Reading a minibinder's interface with a cytochrome c

The binder covers a helical stretch of a Bacteroidota cytochrome c and the loop that follows it, a surface of small and hydrophobic side chains dotted with polar and charged ones. The binder has 94 residues and meets this surface with its second and third helices. Every structure and binding outcome here comes from computation, with nothing measured.

Target sequence: MNIKKYGLLLMLFCFFYSGLHAQTKKNTTHSGSAASIARGKIVYANICLACHMADGGGVQNMNPPLTQTTYVLGNKTALIKIVLNGFKEDVEINGQTYSNNMTPHSDLKDQQIADVLTYVRKSFGNKAGAISMVEVKKVRAANVAPAK

Starting binder: DDFKKFFKNLREGLREMRKFFRKMIRDMRREAKKAGGRKLTPKTYDKAYEYMAEMAKYFRAIMKVAKDKKEKKEAFQMYQRMLREYQKKLKKPQ

Modelled complex:
Amino acid sequence: MNIKKYGLLLMLFCFFYSGLHAQTKKNTTHSGSAASIARGKIVYANICLACHMADGGGVQNMNPPLTQTTYVLGNKTALIKIVLNGFKEDVEINGQTYSNNMTPHSDLKDQQIADVLTYVRKSFGNKAGAISMVEVKKVRAANVAPAK
Amino acid sequence: DDFKKFFKNLREGLREMRKFFRKMIRDMRREAKKAGGRKLTPKTYDKAYEYMAEMAKYFRAIMKVAKDKKEKKEAFQMYQRMLREYQKKLKKPQ
């Protein structure tokens, strides 16, 4: 009981950690997407997590959240293009502006992009449909003209 | 003076995050050993995500007390450097 002095803020965090002992619902009950989600989680950890964070919450004023946004839940083609080409514009989500650039990830294979976007669209509280490798392949093939 | 106070609090917070990082690596090795192999399994990645989510909570707490863009940028760069070291270990089986 000699840990009460000047670690209080960090100790409050440990207290919440104990309260969050219940596992997060990573329960994807649909068999068709489970393998894609598992592969996508690995891609996310390696490529996306440094900026969007493990919980998909992003970084205040820098990197936008992936939770319940029109970008993530909306048009699949637009989302795939963001991954391929990056994103240089400021974005406003729920009254907050995020201004850090997202670098292009066109070096990822079509399957990797499909898997990571499926993971994102089915994680962090999102409940959107999967993205297939065929959809990514089609978008990449059409993504030639505006590559300035 | 205020910057010295922030830097001291940041250094202490990073020390706690390094403790979680070390615990995470130890737990990953234990889980891999239970699976009878050295390869990371989906369960091992789930454990790593839980620790990285806890580190993100510490980092966000630091961001809330940062006064200006300079302090926020420094905290973010330090956090990213630590996370990249972890990501290298995720790519290499132990």

Each round makes its swaps on the running best, initially the starting binder, and is compared with it.

The first round swaps Y to H at position 45, in helix 2, where the tyrosine rests on target I42. With this swap, binding is predicted to be comparable, so the starting binder stays. The smaller, more polar histidine makes no steady contact, suggesting that the tyrosine contributes little.

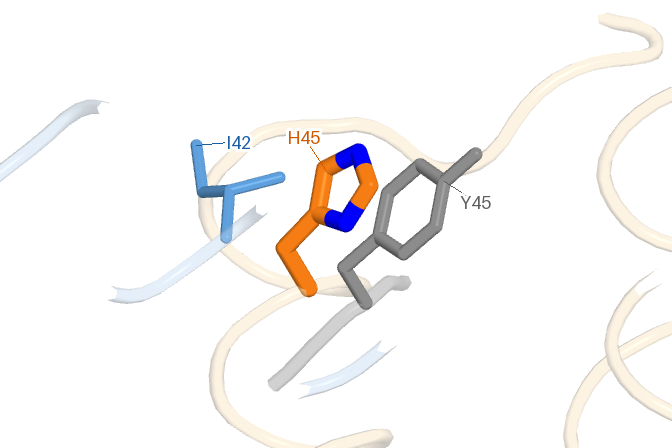
Y to H at position 45 beside target I42, with the old side chain gray, the new one orange and the target blue. Each close-up shows one of several predicted models, with close polar atoms joined by dashes; only those that persist from model to model count as bonds in the text.

Next, the same tyrosine on target I42 is swapped Y to F at position 45. When this is modeled, the complex is stabilized, and the variant becomes the running best. The binder shifts, and F45 lies against target K41, I42 and A45. A ring without a hydroxyl probably settles more easily onto this largely nonpolar patch.

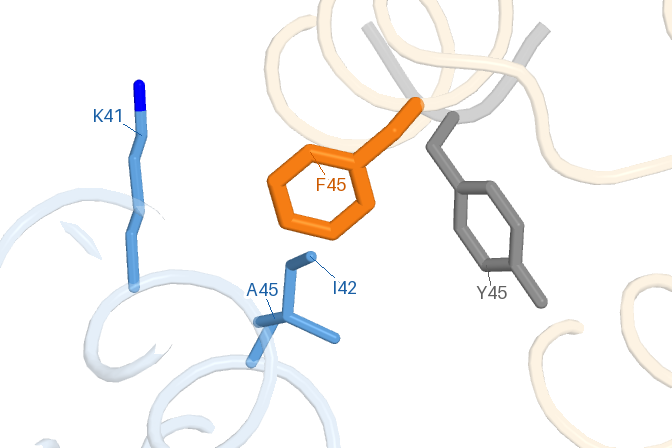
Y to F at position 45, with target K41, I42 and A45.

Three helix 2 swaps follow: Y to V at position 49, M to A at position 52 and F to L at position 59. The tyrosine covers target K41, A45, L49 and A54, hydrogen bonding to Y119 and the A54 backbone. The methionine touches target L49, and the phenylalanine M53 and V59. The predicted verdict is a large loss, with no reliable placement of the binder. All three side chains shrink, plausibly leaving too little hydrophobic contact.

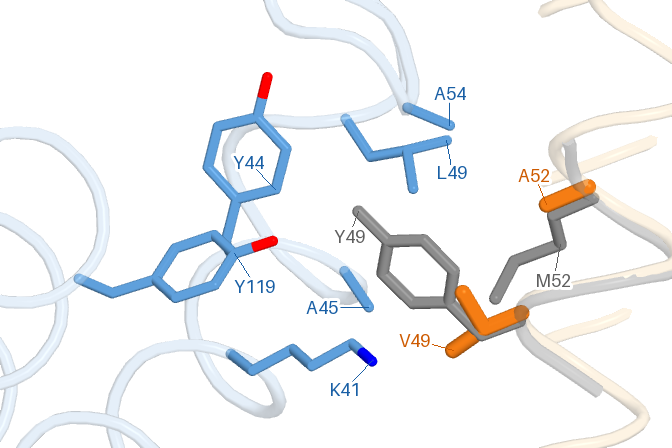
Y to V at position 49 and M to A at position 52, with target residues including A45, L49 and A54.

The next round swaps A to D at position 56, where the alanine just grazes target M53. Predicted binding goes up, and the swap is kept. D56 presses against target M53 and hydrogen bonds to the A54 backbone, probably anchoring helix 2 to the loop in a way a methyl group cannot.

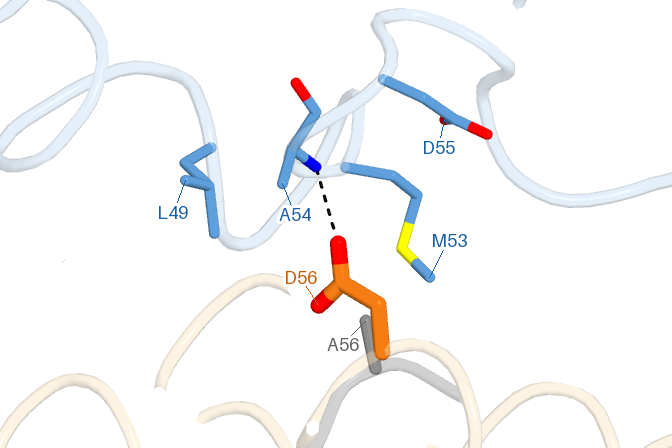
A to D at position 56, with target L49, M53, A54 and D55.

Then come I to D at position 25 in helix 1, M to L at position 78 in helix 3 and P to Y at position 93 in the tail. None of the old residues steadily touches the target. Once these are made, the modeled interaction is preserved, and the running best stands. The replacements also stay off the interface, which likely explains the tie.

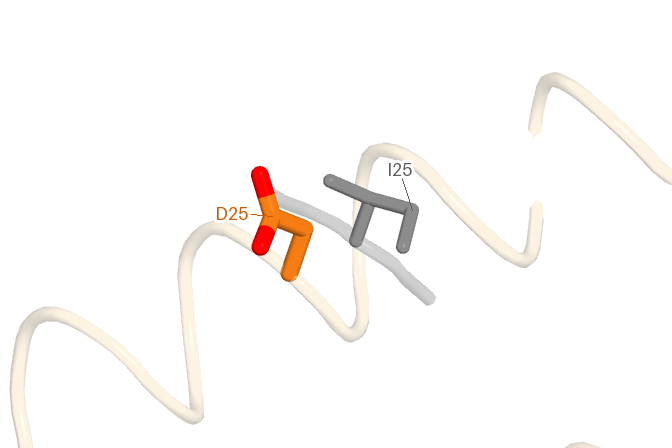
I to D at position 25, with no target residue close enough to draw.

Another round combines D to A at position 56, F to K at position 59 and K to L at position 91. The aspartate holds target M53 and the A54 backbone, the phenylalanine covers M53 and V59, and the lysine brushes N46. The result is a steep predicted regression, with no dependable pose. Losing the backbone bond and putting charge on a hydrophobic patch could both contribute.

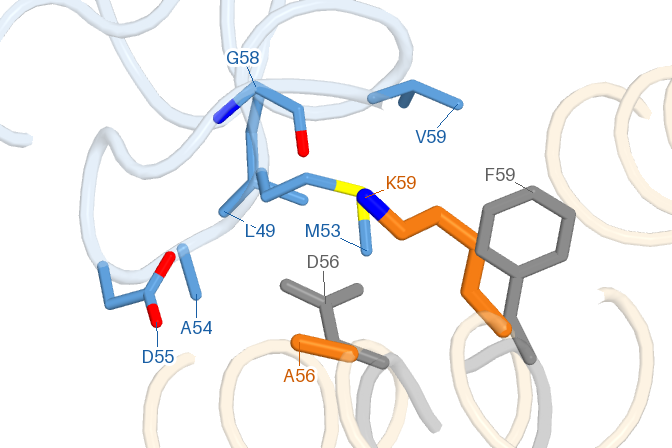
F to K at position 59 and D to A at position 56, with target residues including M53, A54 and V59.

In helix 3, the next swap is F to D at position 76, whose ring sits on target V59 and M62. If it is made, binding is likely to be far poorer, and no convincing complex forms. A short, charged carboxylate presumably cannot replace a ring against these greasy side chains.

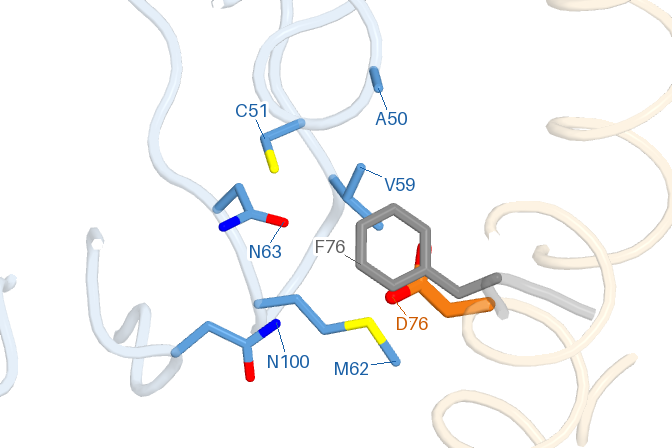
F to D at position 76, with target residues including V59, M62 and N63.

F to D at position 76 is then joined by Y to E at position 49 and M to F at position 63. The phenylalanine covers target V59 and M62, the methionine grazes both, and the tyrosine spans K41, A45, L49, A54 and Y119. When modeled, the complex is severely destabilized and its arrangement uncertain. The aspartate does as much alone, so we learn little about its companions.

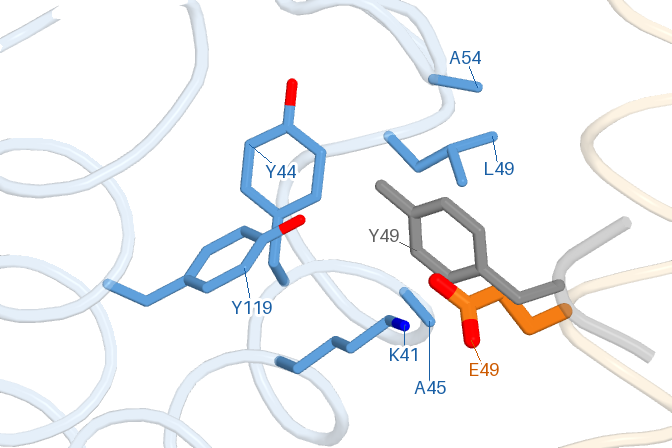
Y to E at position 49, with target residues including K41, L49 and Y119.

Next is D to E at position 46, where the aspartate hardly reaches target K41. The computed verdict is neutral, and the swap is not kept. The longer glutamate forms a salt bridge with K41, while binder D56 comes close to the like-charged target D55. Exposed salt bridges often add little because water competes for both partners.

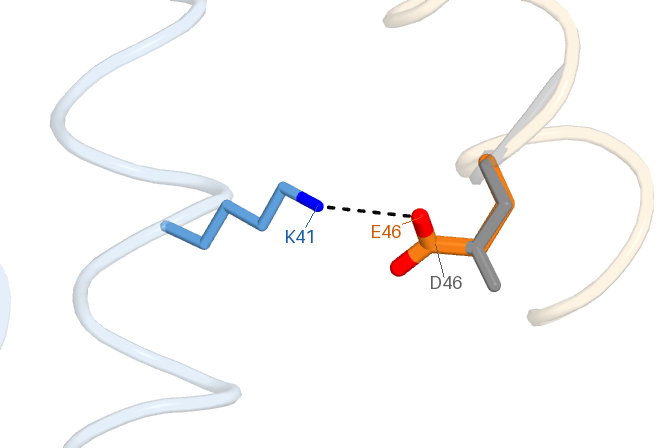
D to E at position 46, with target K41.

The following round swaps Y to L at position 49, D to K at position 56 and Q to E at position 80. The tyrosine spans the target patch around A45 and L49, the aspartate holds M53 and the A54 backbone, and the glutamine touches A50. Predicted binding drops sharply, leaving no trustworthy pose. The lost ring and the reversed charge are both plausible causes.

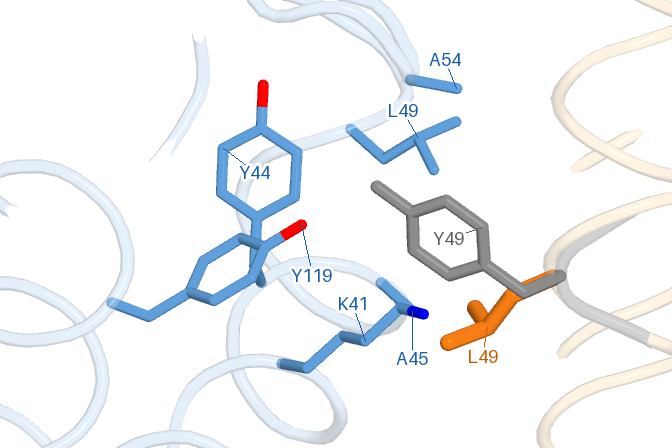
Y to L at position 49, with target residues including A45, L49 and A54.

Now take F to Y at position 59, the ring on target M53 and V59. Once this is made, the modeled interaction is badly undermined. The tyrosine touches the same residues, but the binder shifts and its Y79 loses target A50. This spot may not tolerate polarity, though the contacts hardly explain so large a loss.

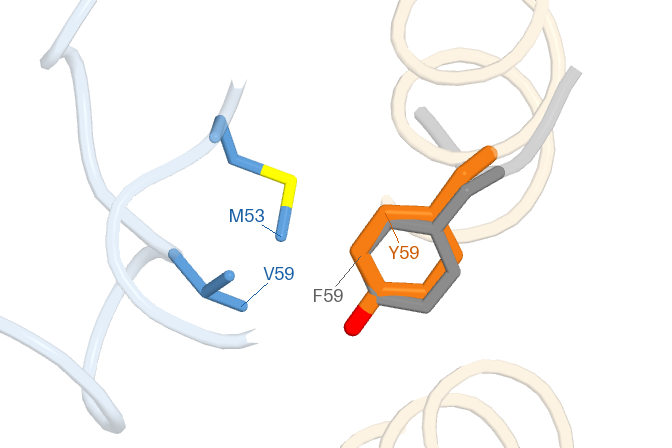
F to Y at position 59, with target M53 and V59.

Next come F to L at position 45, D to N at position 46 and R to M at position 60. The phenylalanine covers target K41, I42 and A45, the aspartate grazes K41, and the arginine touches M53 and pairs with D55. This is a major predicted regression, with no settled binding position. A ring and two charges disappear together, so the cause cannot be isolated.

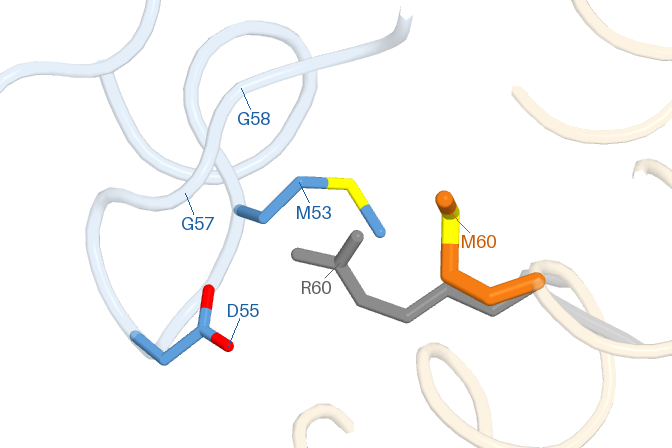
R to M at position 60, with target M53, D55, G57 and G58.

Another trio is R to Y at position 60, F to Y at position 76 and L to I at position 83. The arginine meets target M53 and D55, the phenylalanine V59 and M62, and the leucine A50. If these are made, binding is likely to be better, and all three carry forward. Y60 trades the salt bridge for a hydrogen bond to the target G58 backbone, still touching M53. Y76 keeps its packing and adds a hydrogen bond to target N63, while I83 stays on A50. The hydroxyls may help by finding partners, but the credit belongs to the set.

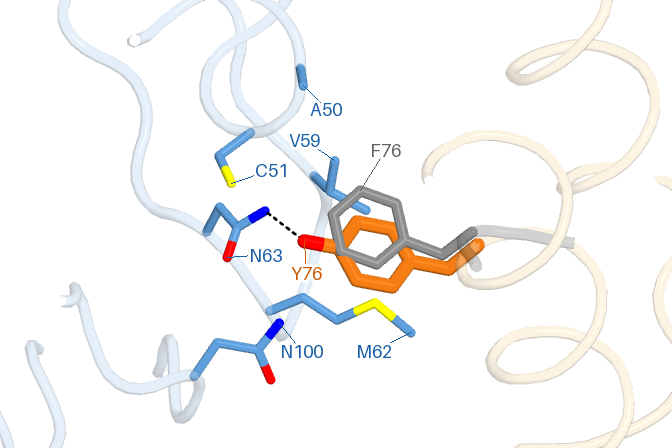
F to Y at position 76, with target residues including V59, M62 and N63.

The next swap is A to D at position 53, where the alanine lightly touches target A54. When it is modeled, the complex is strongly destabilized. The aspartate lies against A54 without gaining a hydrogen bond, so it probably pays for shedding water and may also repel nearby target D55.

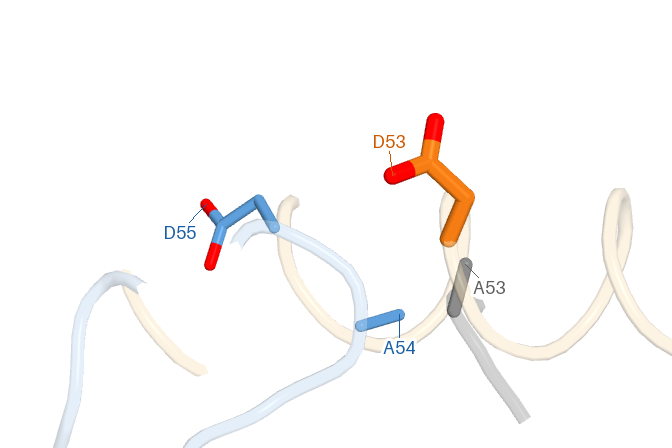
A to D at position 53, with target A54 and D55.

Helix 3 then receives Y to F at position 76, Q to N at position 80 and R to I at position 84. The tyrosine contacts target V59, M62 and N63, the glutamine rests on A50 and bonds to its backbone, and the arginine skims C51. The predicted verdict is a heavy loss. The binder shifts, F76 gains target C51 but gives up the N63 bond, and I84 only grazes A50. N80 keeps its backbone bond, but it and binder Y79 stop packing on A50. These small losses may add up.

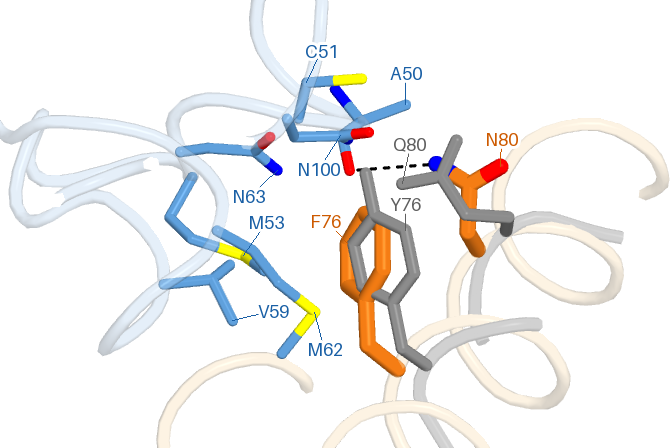
Y to F at position 76 and Q to N at position 80, with target residues including A50, C51 and N63.

Next is K to Q at position 73, a lysine that brushes target M62. Predicted binding stays flat, and the running best is unchanged. The glutamine is equally peripheral, so charge here seems unimportant.

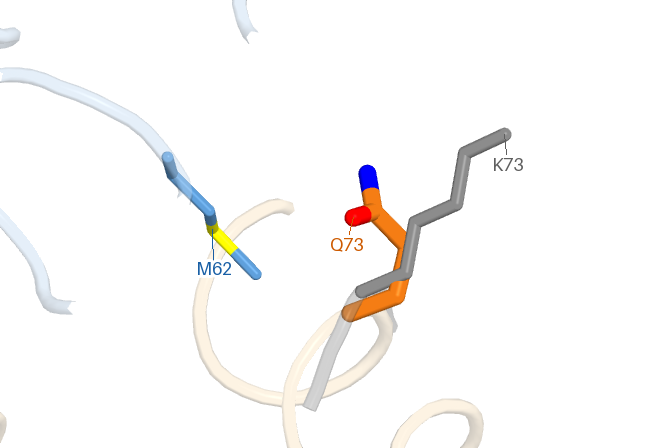
K to Q at position 73, with target M62.

Back in helix 2, a round combines D to E at position 46, Y to F at position 49 and E to D at position 50. The aspartate grazes target K41, and the glutamate has no steady contact. The tyrosine covers target K41, A45, L49 and A54, bonding to Y119 and the A54 backbone. Once these are made, the modeled interaction is strengthened, and all are kept. E46 forms a salt bridge to target K41, and D50 stays clear. F49 loses both hydrogen bonds but adds target Y44, while binder M52 gains A45. Since E46 alone was neutral, improved packing is a plausible explanation, though F49 is never tested alone.

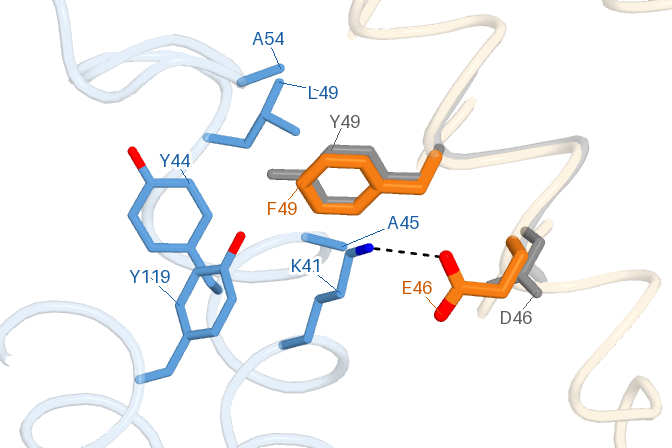
Y to F at position 49 and D to E at position 46, with target residues including K41, Y44 and L49.

That design is the overall best, predicted to bind far better than the start, with a confidently modeled interface. It carries F45, E46, F49, D50, D56, Y60, Y76 and I83.

Final binder: DDFKKFFKNLREGLREMRKFFRKMIRDMRREAKKAGGRKLTPKTFEKAFDYMAEMDKYFYAIMKVAKDKKEKKEAYQMYQRMIREYQKKLKKPQ

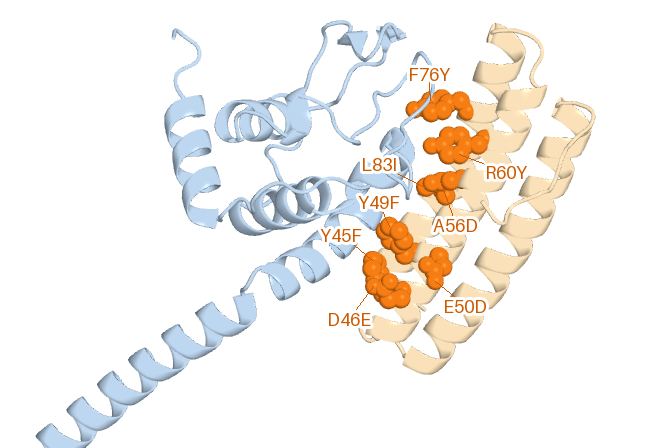
The final complex, with the target pale blue, the binder pale orange and the changed side chains as orange spheres.

The predictions favor a row of hydrophobic side chains on binder helix 2: phenylalanines at 45 and 49 with M52 against the target helix, and phenylalanine at 59 on target M53 and V59. At the target loop, they favor aspartate at binder position 56 for the A54 backbone and an aromatic ring at 76 over V59 and M62. Tyrosines at 60 and 76 reach polar partners, although their advantage appears only in combination. Binder Y79, Q80, I83 and R84 surround target A50 in the best model. The predictions disfavor aspartate at binder position 53 or 76, tyrosine at 59 and, less certainly, losing the ring at 49.